A nanobody against a Bdellovibrionales arsenate reductase

Our target was arsenate reductase (glutaredoxin) from Bdellovibrionales: MRDVIIFHNPKCSKSRETLELLKSNKIQPEIIEYLKTPLNKDKLLQLMALYKGDVRDFVRTKEDLFKELRPTITNKEEIATLLEKHPKLMERPLVVTSDRAAFGRPPEKVLELLT

Our starting binder was this nanobody: QVKLEESGGGLVQAGGSLRLSCAASERADRVNFMAWFRQAPGAEREFVAVIYWGDGKIYYADSVKGRFTISRDNAKVTVYLQMNNLKREDTAVYFCAVQLPPDDDSGGRRYIYWGQGTQVTVSS

Predicted structure:
């Protein structure tokens, strides 16, 4: 059975729904509350390497903080630097296995990771 | 053991339409949701749409919103996928899935049951 990690924000409804979906499918993920235990740049780069979509999906661009900072997010290095400094700009939940990652938006999308 | 029977796949020209169906050999009161996924050659399986049996909530992947419609027939325990304005990138094997309560006899690992898939091919 693959090890599953969820990067979780308990205040986010999609994050809670995704966690419950995983549990209802007999998956006990390792839960990382990335706002309490911030991810460093190296870890963020590792997560982006597992992601098959556009890495800009990692950034919550509609947040007021993002609009105020107006950061450059044209590559993984810029995104990792931004999210290390401002963890609340990270999109959630992120569900990760040994070789793949997906955002639970909608929560059922993470079922792609289960074989 | 639940069986899923998909139908409706085929060859269609870009811009055309197809309707997929999937019947589950299961009681409606045991179904939590039914869903469609797809897998193009050489690609990973991709979520398409889901409908919850209890409250009827529906979710779509962004790539199909506005073009695909999921629906159901409760009495027949059947889910449908109406696919309009088909594009070449919609070419894939489409899989039906159903979520049921855990089955102790199956070792508890078969929480979601998958169909065998039906081929959809969109030609230009």
């Amino acid at each position: 059975m693959r090890d599953v990690i969820i990067f979780h924000n308990p205040k986010c409804s999609k994050s809670r729904e995704t966690l419950e979906l995983l549990k209802s499918n007999k998956i006990q993920p390792e839960i990382i509350e990335y706002l309490k235990t911030p991810l460093n740049k190296d870890k963020l780069l590792q997560l982006m390497a597992l992601y098959k979509g556009d890495v800009r999906d990692f950034v919550r661009t509609k947040e007021d903080l993002f609009k105020e900072l107006r950061p450059t997010i044209t590559n993984k290095e810029e995104i990792a630097t931004l999210l290390e400094k401002h963890p609340k700009l990270m999109e959630r939940p992120l569900v990760v296995t040994s070789d793949r990652a997906a955002f639970g938006r909608p929560p059922e999308k993470v079922l792609e990771l289960l074989t | 053991q639940v069986k899923l029977e998909e139908s409706g796949g085929g060859l269609v020209q870009a811009g055309g339409s197809l309707r997929l169906s999937c019947a589950a050999s299961e009681r409606a009161d045991r179904v939590n949701f039914m869903a469609w996924f797809r897998q193009a050659p050489g690609a990973e399986r991709e979520f398409v749409a889901v409908i919850y049996w209890g409250d009827g909530k529906i979710y779509y992947a962004d790539s199909v919103k506005g073009r695909f419609t999921i629906s159901r027939d409760n009495a027949k325990v059947t889910v449908y996928l109406q696919m309009n304005n088909l594009k070449r990138e919609d070419t894939a094997v489409y899989f039906c899935a159903v979520q049921l309560p855990p089955d102790d006899d199956s070792g508890g690992r078969r929480y979601i049951y998958w169909g065998q898939g039906t081929q959809v091919t969109v030609s230009s």

Numbering runs sequentially along each chain, without an antibody scheme, and every substitution was in the nanobody. All structures and binding effects here were computed, and none was measured.

The site was largely helical, mixing charged side chains with hydrophobic ones. From the nanobody's framework, F37 rested on target L111, E44 formed a salt bridge with target R100, and F47 lay across target P106, E108, K109 and E112. The CDR2 and CDR3 loops added further contacts.

The first mutant combined V50->F, Y52->W, Y59->D and I112->M. V50 and Y52 had touched target E108, Y59 target P106, and I112 target L111. Predicted binding was weaker than at the start. The complex could not be modelled reliably, so the cause stayed open.

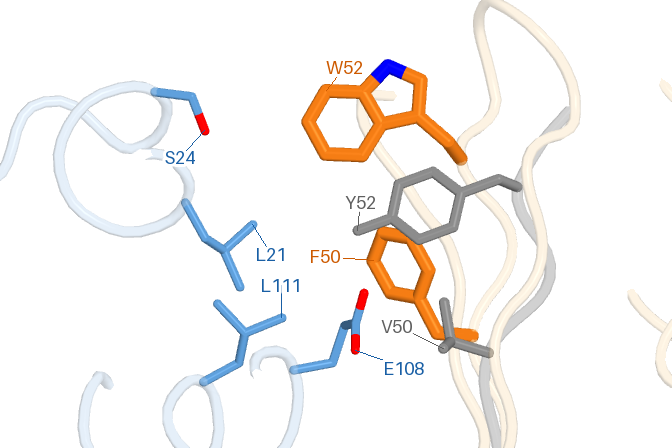
V50->F and Y52->W with target L21, S24, E108 and L111, with old side chains gray, new ones orange and target residues blue. Here and below, any dashes link polar atoms that lie close in one sampled model; only those that persist from model to model count as bonds in the text.

The second mutant carried Y52->F, G108->W, Y111->F and I112->Y. Y52 had hydrogen-bonded to target E108, G108 had no stable partner, Y111 grazed target S24, and I112 leaned on target L111. The predicted effect was negative. Phenylalanine lacks tyrosine's hydrogen-bonding hydroxyl, but without a dependable structure we could not blame that loss.

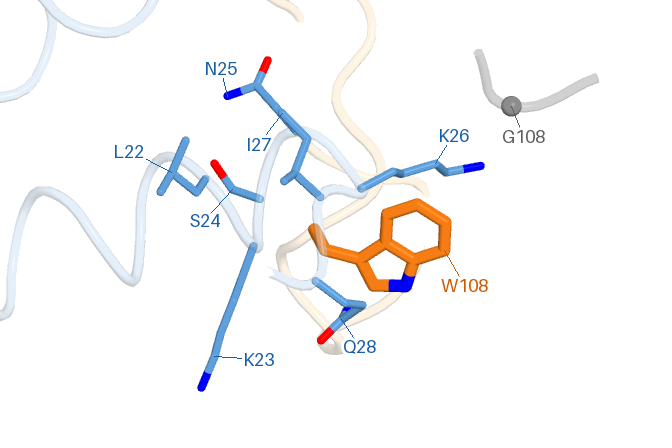
G108->W, overlaid on the earlier design's pose, beside target L22 through Q28.

Next came V50->F, Y52->L, G108->V and Y111->L. These replaced two contacts with target E108, an unengaged glycine and a light touch on target S24. Predicted affinity fell, with no trustworthy pose to explain it. The starting nanobody remained the best design so far.

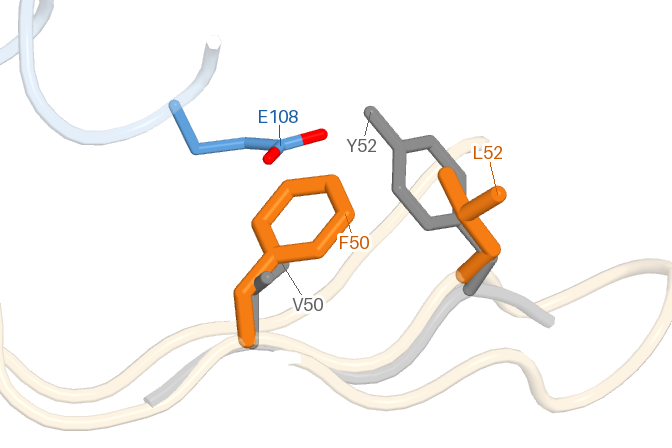
V50->F and Y52->L, overlaid on the earlier design's pose, with target E108.

The fourth mutant made one substitution in CDR2, Y52->R, replacing the tyrosine that lay against target E108 and hydrogen-bonded to it. Predicted binding was far stronger. The arginine formed salt bridges with both target E17 and E108. Its long, positively charged side chain probably suited these two carboxylates better than a neutral ring that engaged only one. This became the best design so far.

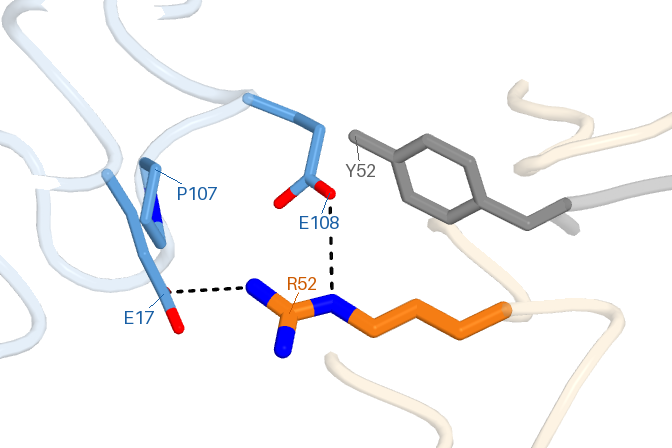
Y52->R with target E17, P107 and E108.

On that background, the fifth mutant added Q99->N, P101->R, Y111->R and I112->T, all in CDR3. Q99 had hydrogen-bonded to target S24, I112 had rested on target N25 and L111, and P101 and Y111 had no lasting contacts. Predicted affinity rose.

The new R111 formed a salt bridge with target E20 and lay against target S24, sharing a backbone-to-backbone hydrogen bond with it. Nanobody T112 hydrogen-bonded to target N25, which the nanobody's unchanged R110 now also touched. The new N99 only brushed the target, and R101 found no steady partner. The added polar contacts plausibly explained the gain, though no substitution was tested alone. All four were carried forward in the best design so far.

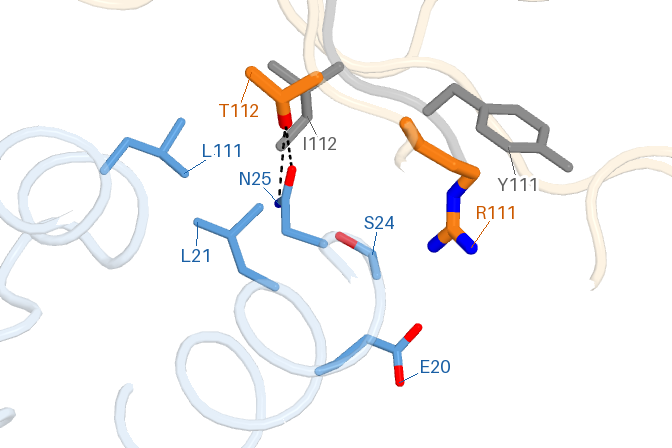
I112->T and Y111->R with target E20, L21, S24, N25 and L111.

The sixth mutant, R30->N, changed a CDR1 residue that had no stable hold on the target. It was expected to be a weaker binder. The asparagine had no hold either, so the contacts did not explain the result.

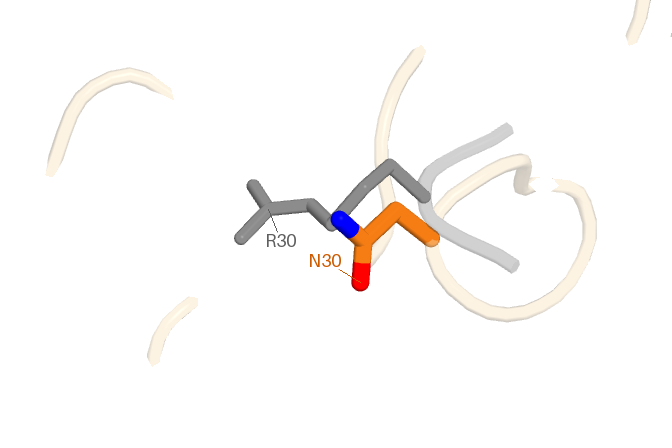
R30->N, with no target residue near enough to draw.

The seventh mutant brought F33->Y, R52->Y, R109->Q and R110->W. F33, in CDR1, had sat against target L21, E108 and L111, and R52 had bridged the two target glutamates. R109 had skimmed target S24 and K26, while R110 met target N25. The predicted effect was strongly negative. No reliable pose emerged, but removing the charge of R52 was a likely contributor.

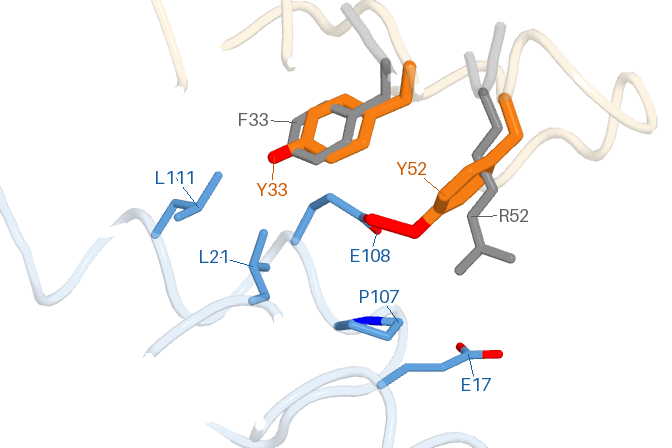
F33->Y and R52->Y with target E17, L21, P107, E108 and L111.

Then came F33->W, S106->D, R111->K and T112->V. F33 had touched target L21, E108 and L111, S106 was unengaged, R111 held target E20 and S24, and T112 bonded to target N25. Predicted affinity fell sharply. The tryptophan gained a hydrogen bond to target E108 but left L21, the aspartate stayed unengaged, and the lysine and valine made only glancing contacts. Lysine kept the charge without keeping the salt bridge, suggesting that arginine's reach and shape mattered here.

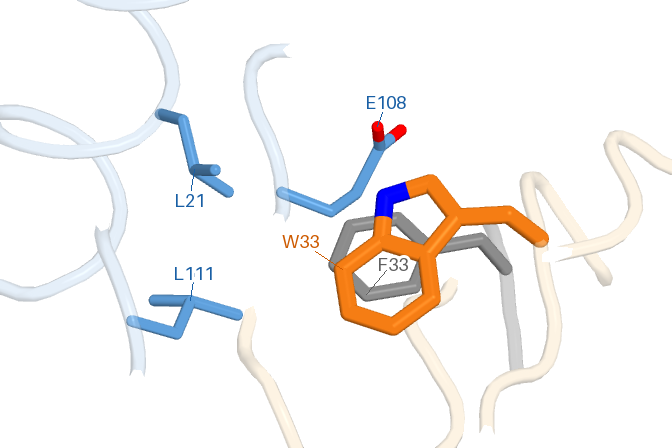
F33->W with target L21, E108 and L111.

The ninth mutant was R52->Y alone, replacing the partner of target E17 and E108. Predicted binding was much weaker. The tyrosine recovered its hydrogen bond and packing with target E108, while nanobody E44 gained a salt bridge to target K52 and nanobody F47 settled against target E112. These apparently could not replace the arginine's salt bridges. The comparison at this position now favored arginine in both directions.

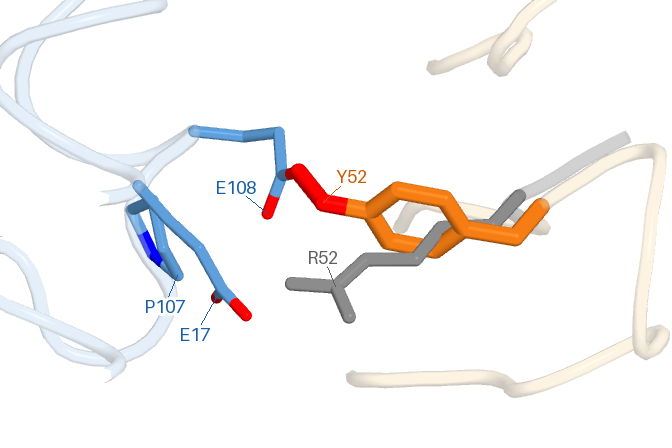
R52->Y with target E17, P107 and E108.

In the tenth mutant, V50->G changed a CDR2 valine that rested on target E108. This was expected to hurt considerably. Glycine scarcely reached that glutamate. Farther away, nanobody R110 lost target N25, and nanobody R111 lost its backbone bond to target S24. The valine may therefore have helped seat the whole interface.

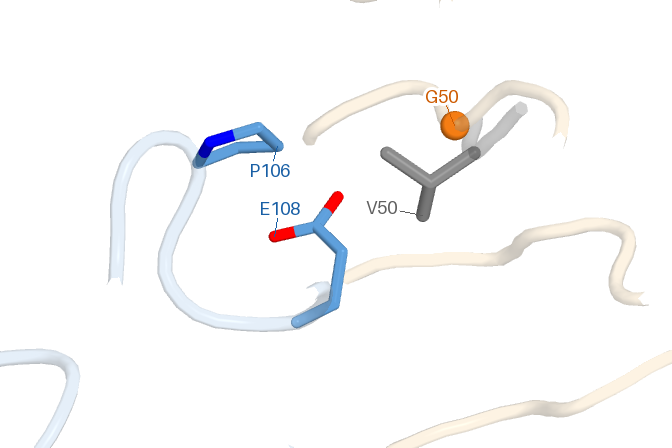
V50->G with target P106 and E108.

The eleventh mutant combined F33->H, N99->Y, G107->K and R109->P. F33 had covered target L21, E108 and L111, while the others made faint contacts among target L21, S24 and K26. Predicted affinity dropped steeply. Histidine hydrogen-bonded to target E108 but gave up both leucines, tyrosine lay against target L21 and S24, and lysine and proline had no steady partners. Nanobody R110 switched from target N25 to E20, and nanobody R111 lost its backbone bond. Lost hydrophobic packing and rearranged CDR3 contacts may have outweighed the gains.

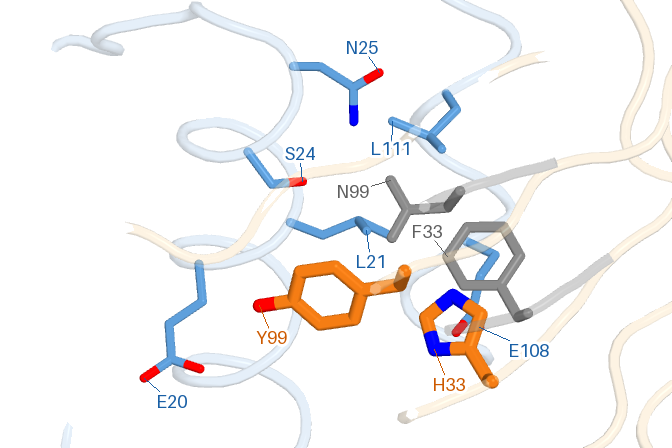
F33->H and N99->Y with target E20, L21, S24, N25, E108 and L111.

The twelfth mutant, R109->Q, altered an arginine that grazed target S24 and K26. Predicted binding was essentially unchanged. Glutamine still brushed target K26, although nanobody R45 lost contact with target T115. The position seemed peripheral, and the substitution was not kept.

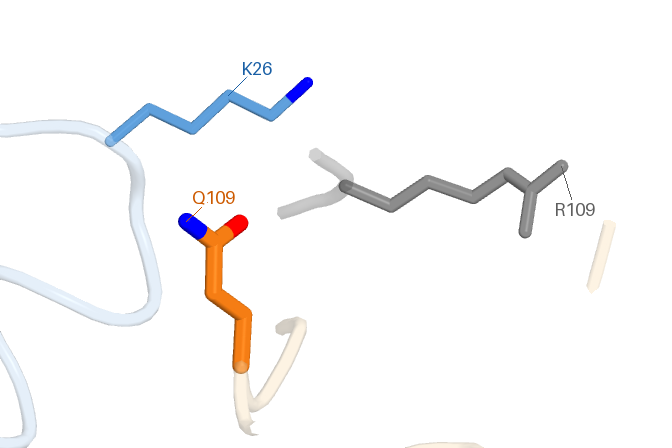
R109->Q with target K26, the old binder overlaid on the new pose.

Next were R52->K, N99->T, R110->K and T112->R. R52 had paired with target E17 and E108, N99 had skimmed target L21 and S24, and R110 and T112 had shared target N25. This mutant was expected to be a far weaker binder. Its pose was uncertain, so we could not separate the effects of the lysines from those of the other substitutions.

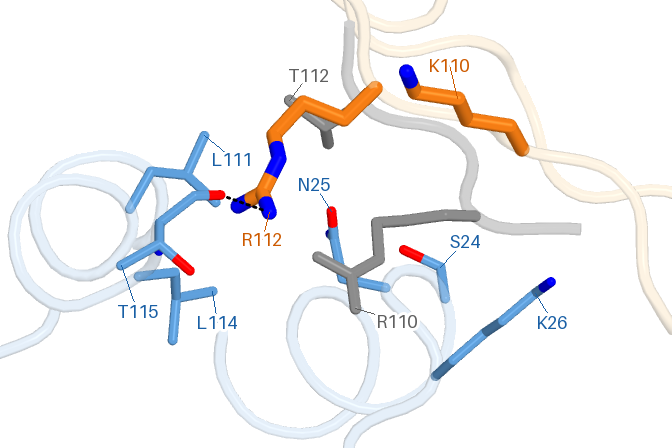
T112->R and R110->K with target S24, N25, K26, L111, L114 and T115.

The fourteenth mutant carried Y59->T, N99->Y, G108->K and T112->Q. Y59 had leaned on target P106 and T112 had bonded to target N25, while N99 and G108 touched the target only lightly. The predicted effect was strongly negative. There was no dependable structure, though removing an aromatic ring from a proline surface was one possible cost.

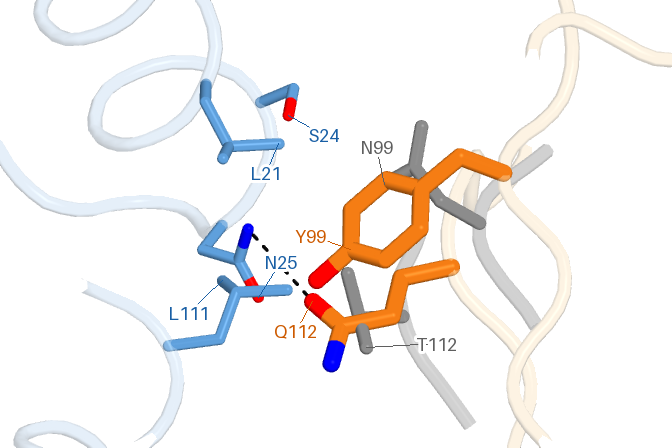
T112->Q and N99->Y with target L21, S24, N25 and L111.

The fifteenth mutant made N99->L, S106->R, R111->T and T112->S. N99 and S106 had contributed little or no contact, whereas R111 held target E20 and S24, and T112 held target N25. Predicted binding was far weaker. Leucine settled on target L21, serine kept the bond to target N25, threonine bonded to the backbone of target S24, and the new arginine stayed unengaged. However, the salt bridge to target E20 vanished, as did the contact of nanobody R110 with target N25, and these losses probably mattered more.

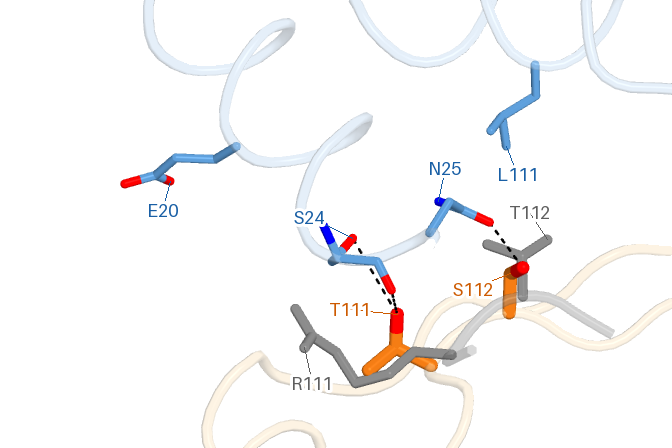
R111->T and T112->S with target E20, S24, N25 and L111.

The sixteenth mutant combined Y59->L, N99->Y, R110->L and R111->L. Y59 had met target P106, N99 had grazed target L21 and S24, and the arginines had engaged target E20, S24 and N25. Predicted affinity fell a long way. The pose was unresolved, but leucines would plausibly be poor partners for that polar stretch.

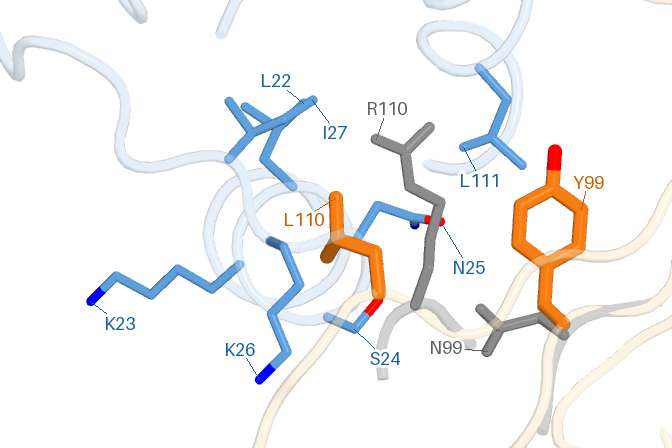
R110->L and N99->Y, overlaid on the earlier design's pose, with target L22 through I27 and L111.

With R109->S, the seventeenth mutant changed the arginine that skimmed target S24 and K26. The predicted effect was about neutral, and the substitution was not retained. Serine made no lasting contact, suggesting that those light touches were dispensable.

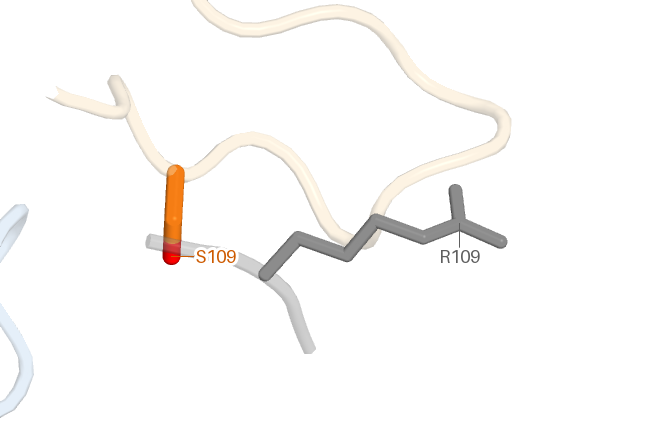
R109->S, the old binder overlaid on the new pose, with no target residue near enough to draw.

The eighteenth mutant brought R52->Y, R110->Y, R111->K and T112->I. R52 had bridged target E17 and E108, while the other three engaged target E20, S24 and N25. Together the substitutions were expected to hurt greatly. No reliable pose was found, but R52->Y alone had already caused a large predicted loss and probably contributed again.

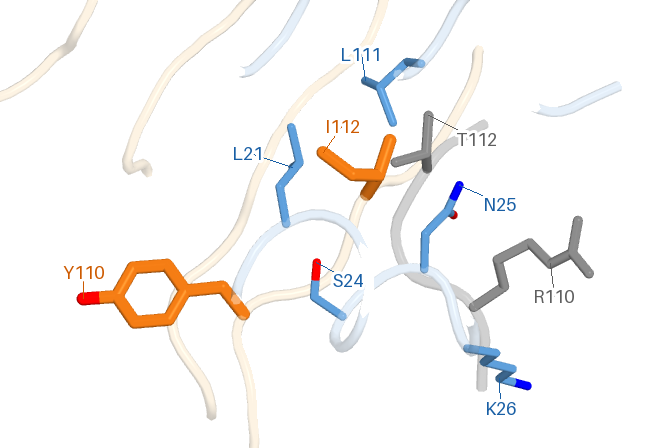
T112->I and R110->Y with target L21, S24, N25, K26 and L111.

The best design overall was therefore the fifth mutant, carrying Y52->R, Q99->N, P101->R, Y111->R and I112->T. Its predicted binding was far stronger than that of the start, and its interface was modelled with moderate confidence.

Its sequence was: QVKLEESGGGLVQAGGSLRLSCAASERADRVNFMAWFRQAPGAEREFVAVIRWGDGKIYYADSVKGRFTISRDNAKVTVYLQMNNLKREDTAVYFCAVNLRPDDDSGGRRRTYWGQGTQVTVSS

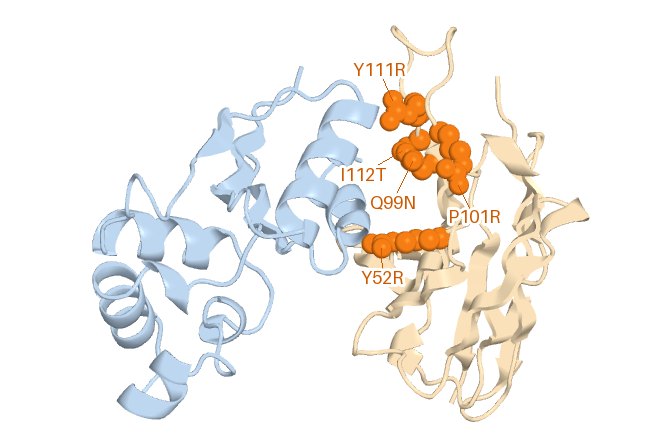
The whole final complex, with the target pale blue, the binder pale orange and side chains that differ from the start as orange spheres.

So what did this target want from a binder? Most clearly, the predictions favored arginine at nanobody position 52, pairing with target E17 and E108, and valine rather than glycine at nanobody position 50. They also favored phenylalanine at nanobody position 33, over target L21 and L111, and a polar CDR3 segment of R110, R111 and T112 along target E20, S24 and N25, although that evidence came from combined substitutions. Around these, the nanobody's aromatic F37, F47, Y59 and W114 supplied packing, and its E44 paired with target R100.

Nanobody position 109 tolerated smaller polar residues, whereas R30->N was disfavored despite the lack of a steady contact. Above all, the predictions argued against giving up the arginine salt bridges or thinning the packing beside them, even in exchange for a new hydrogen bond.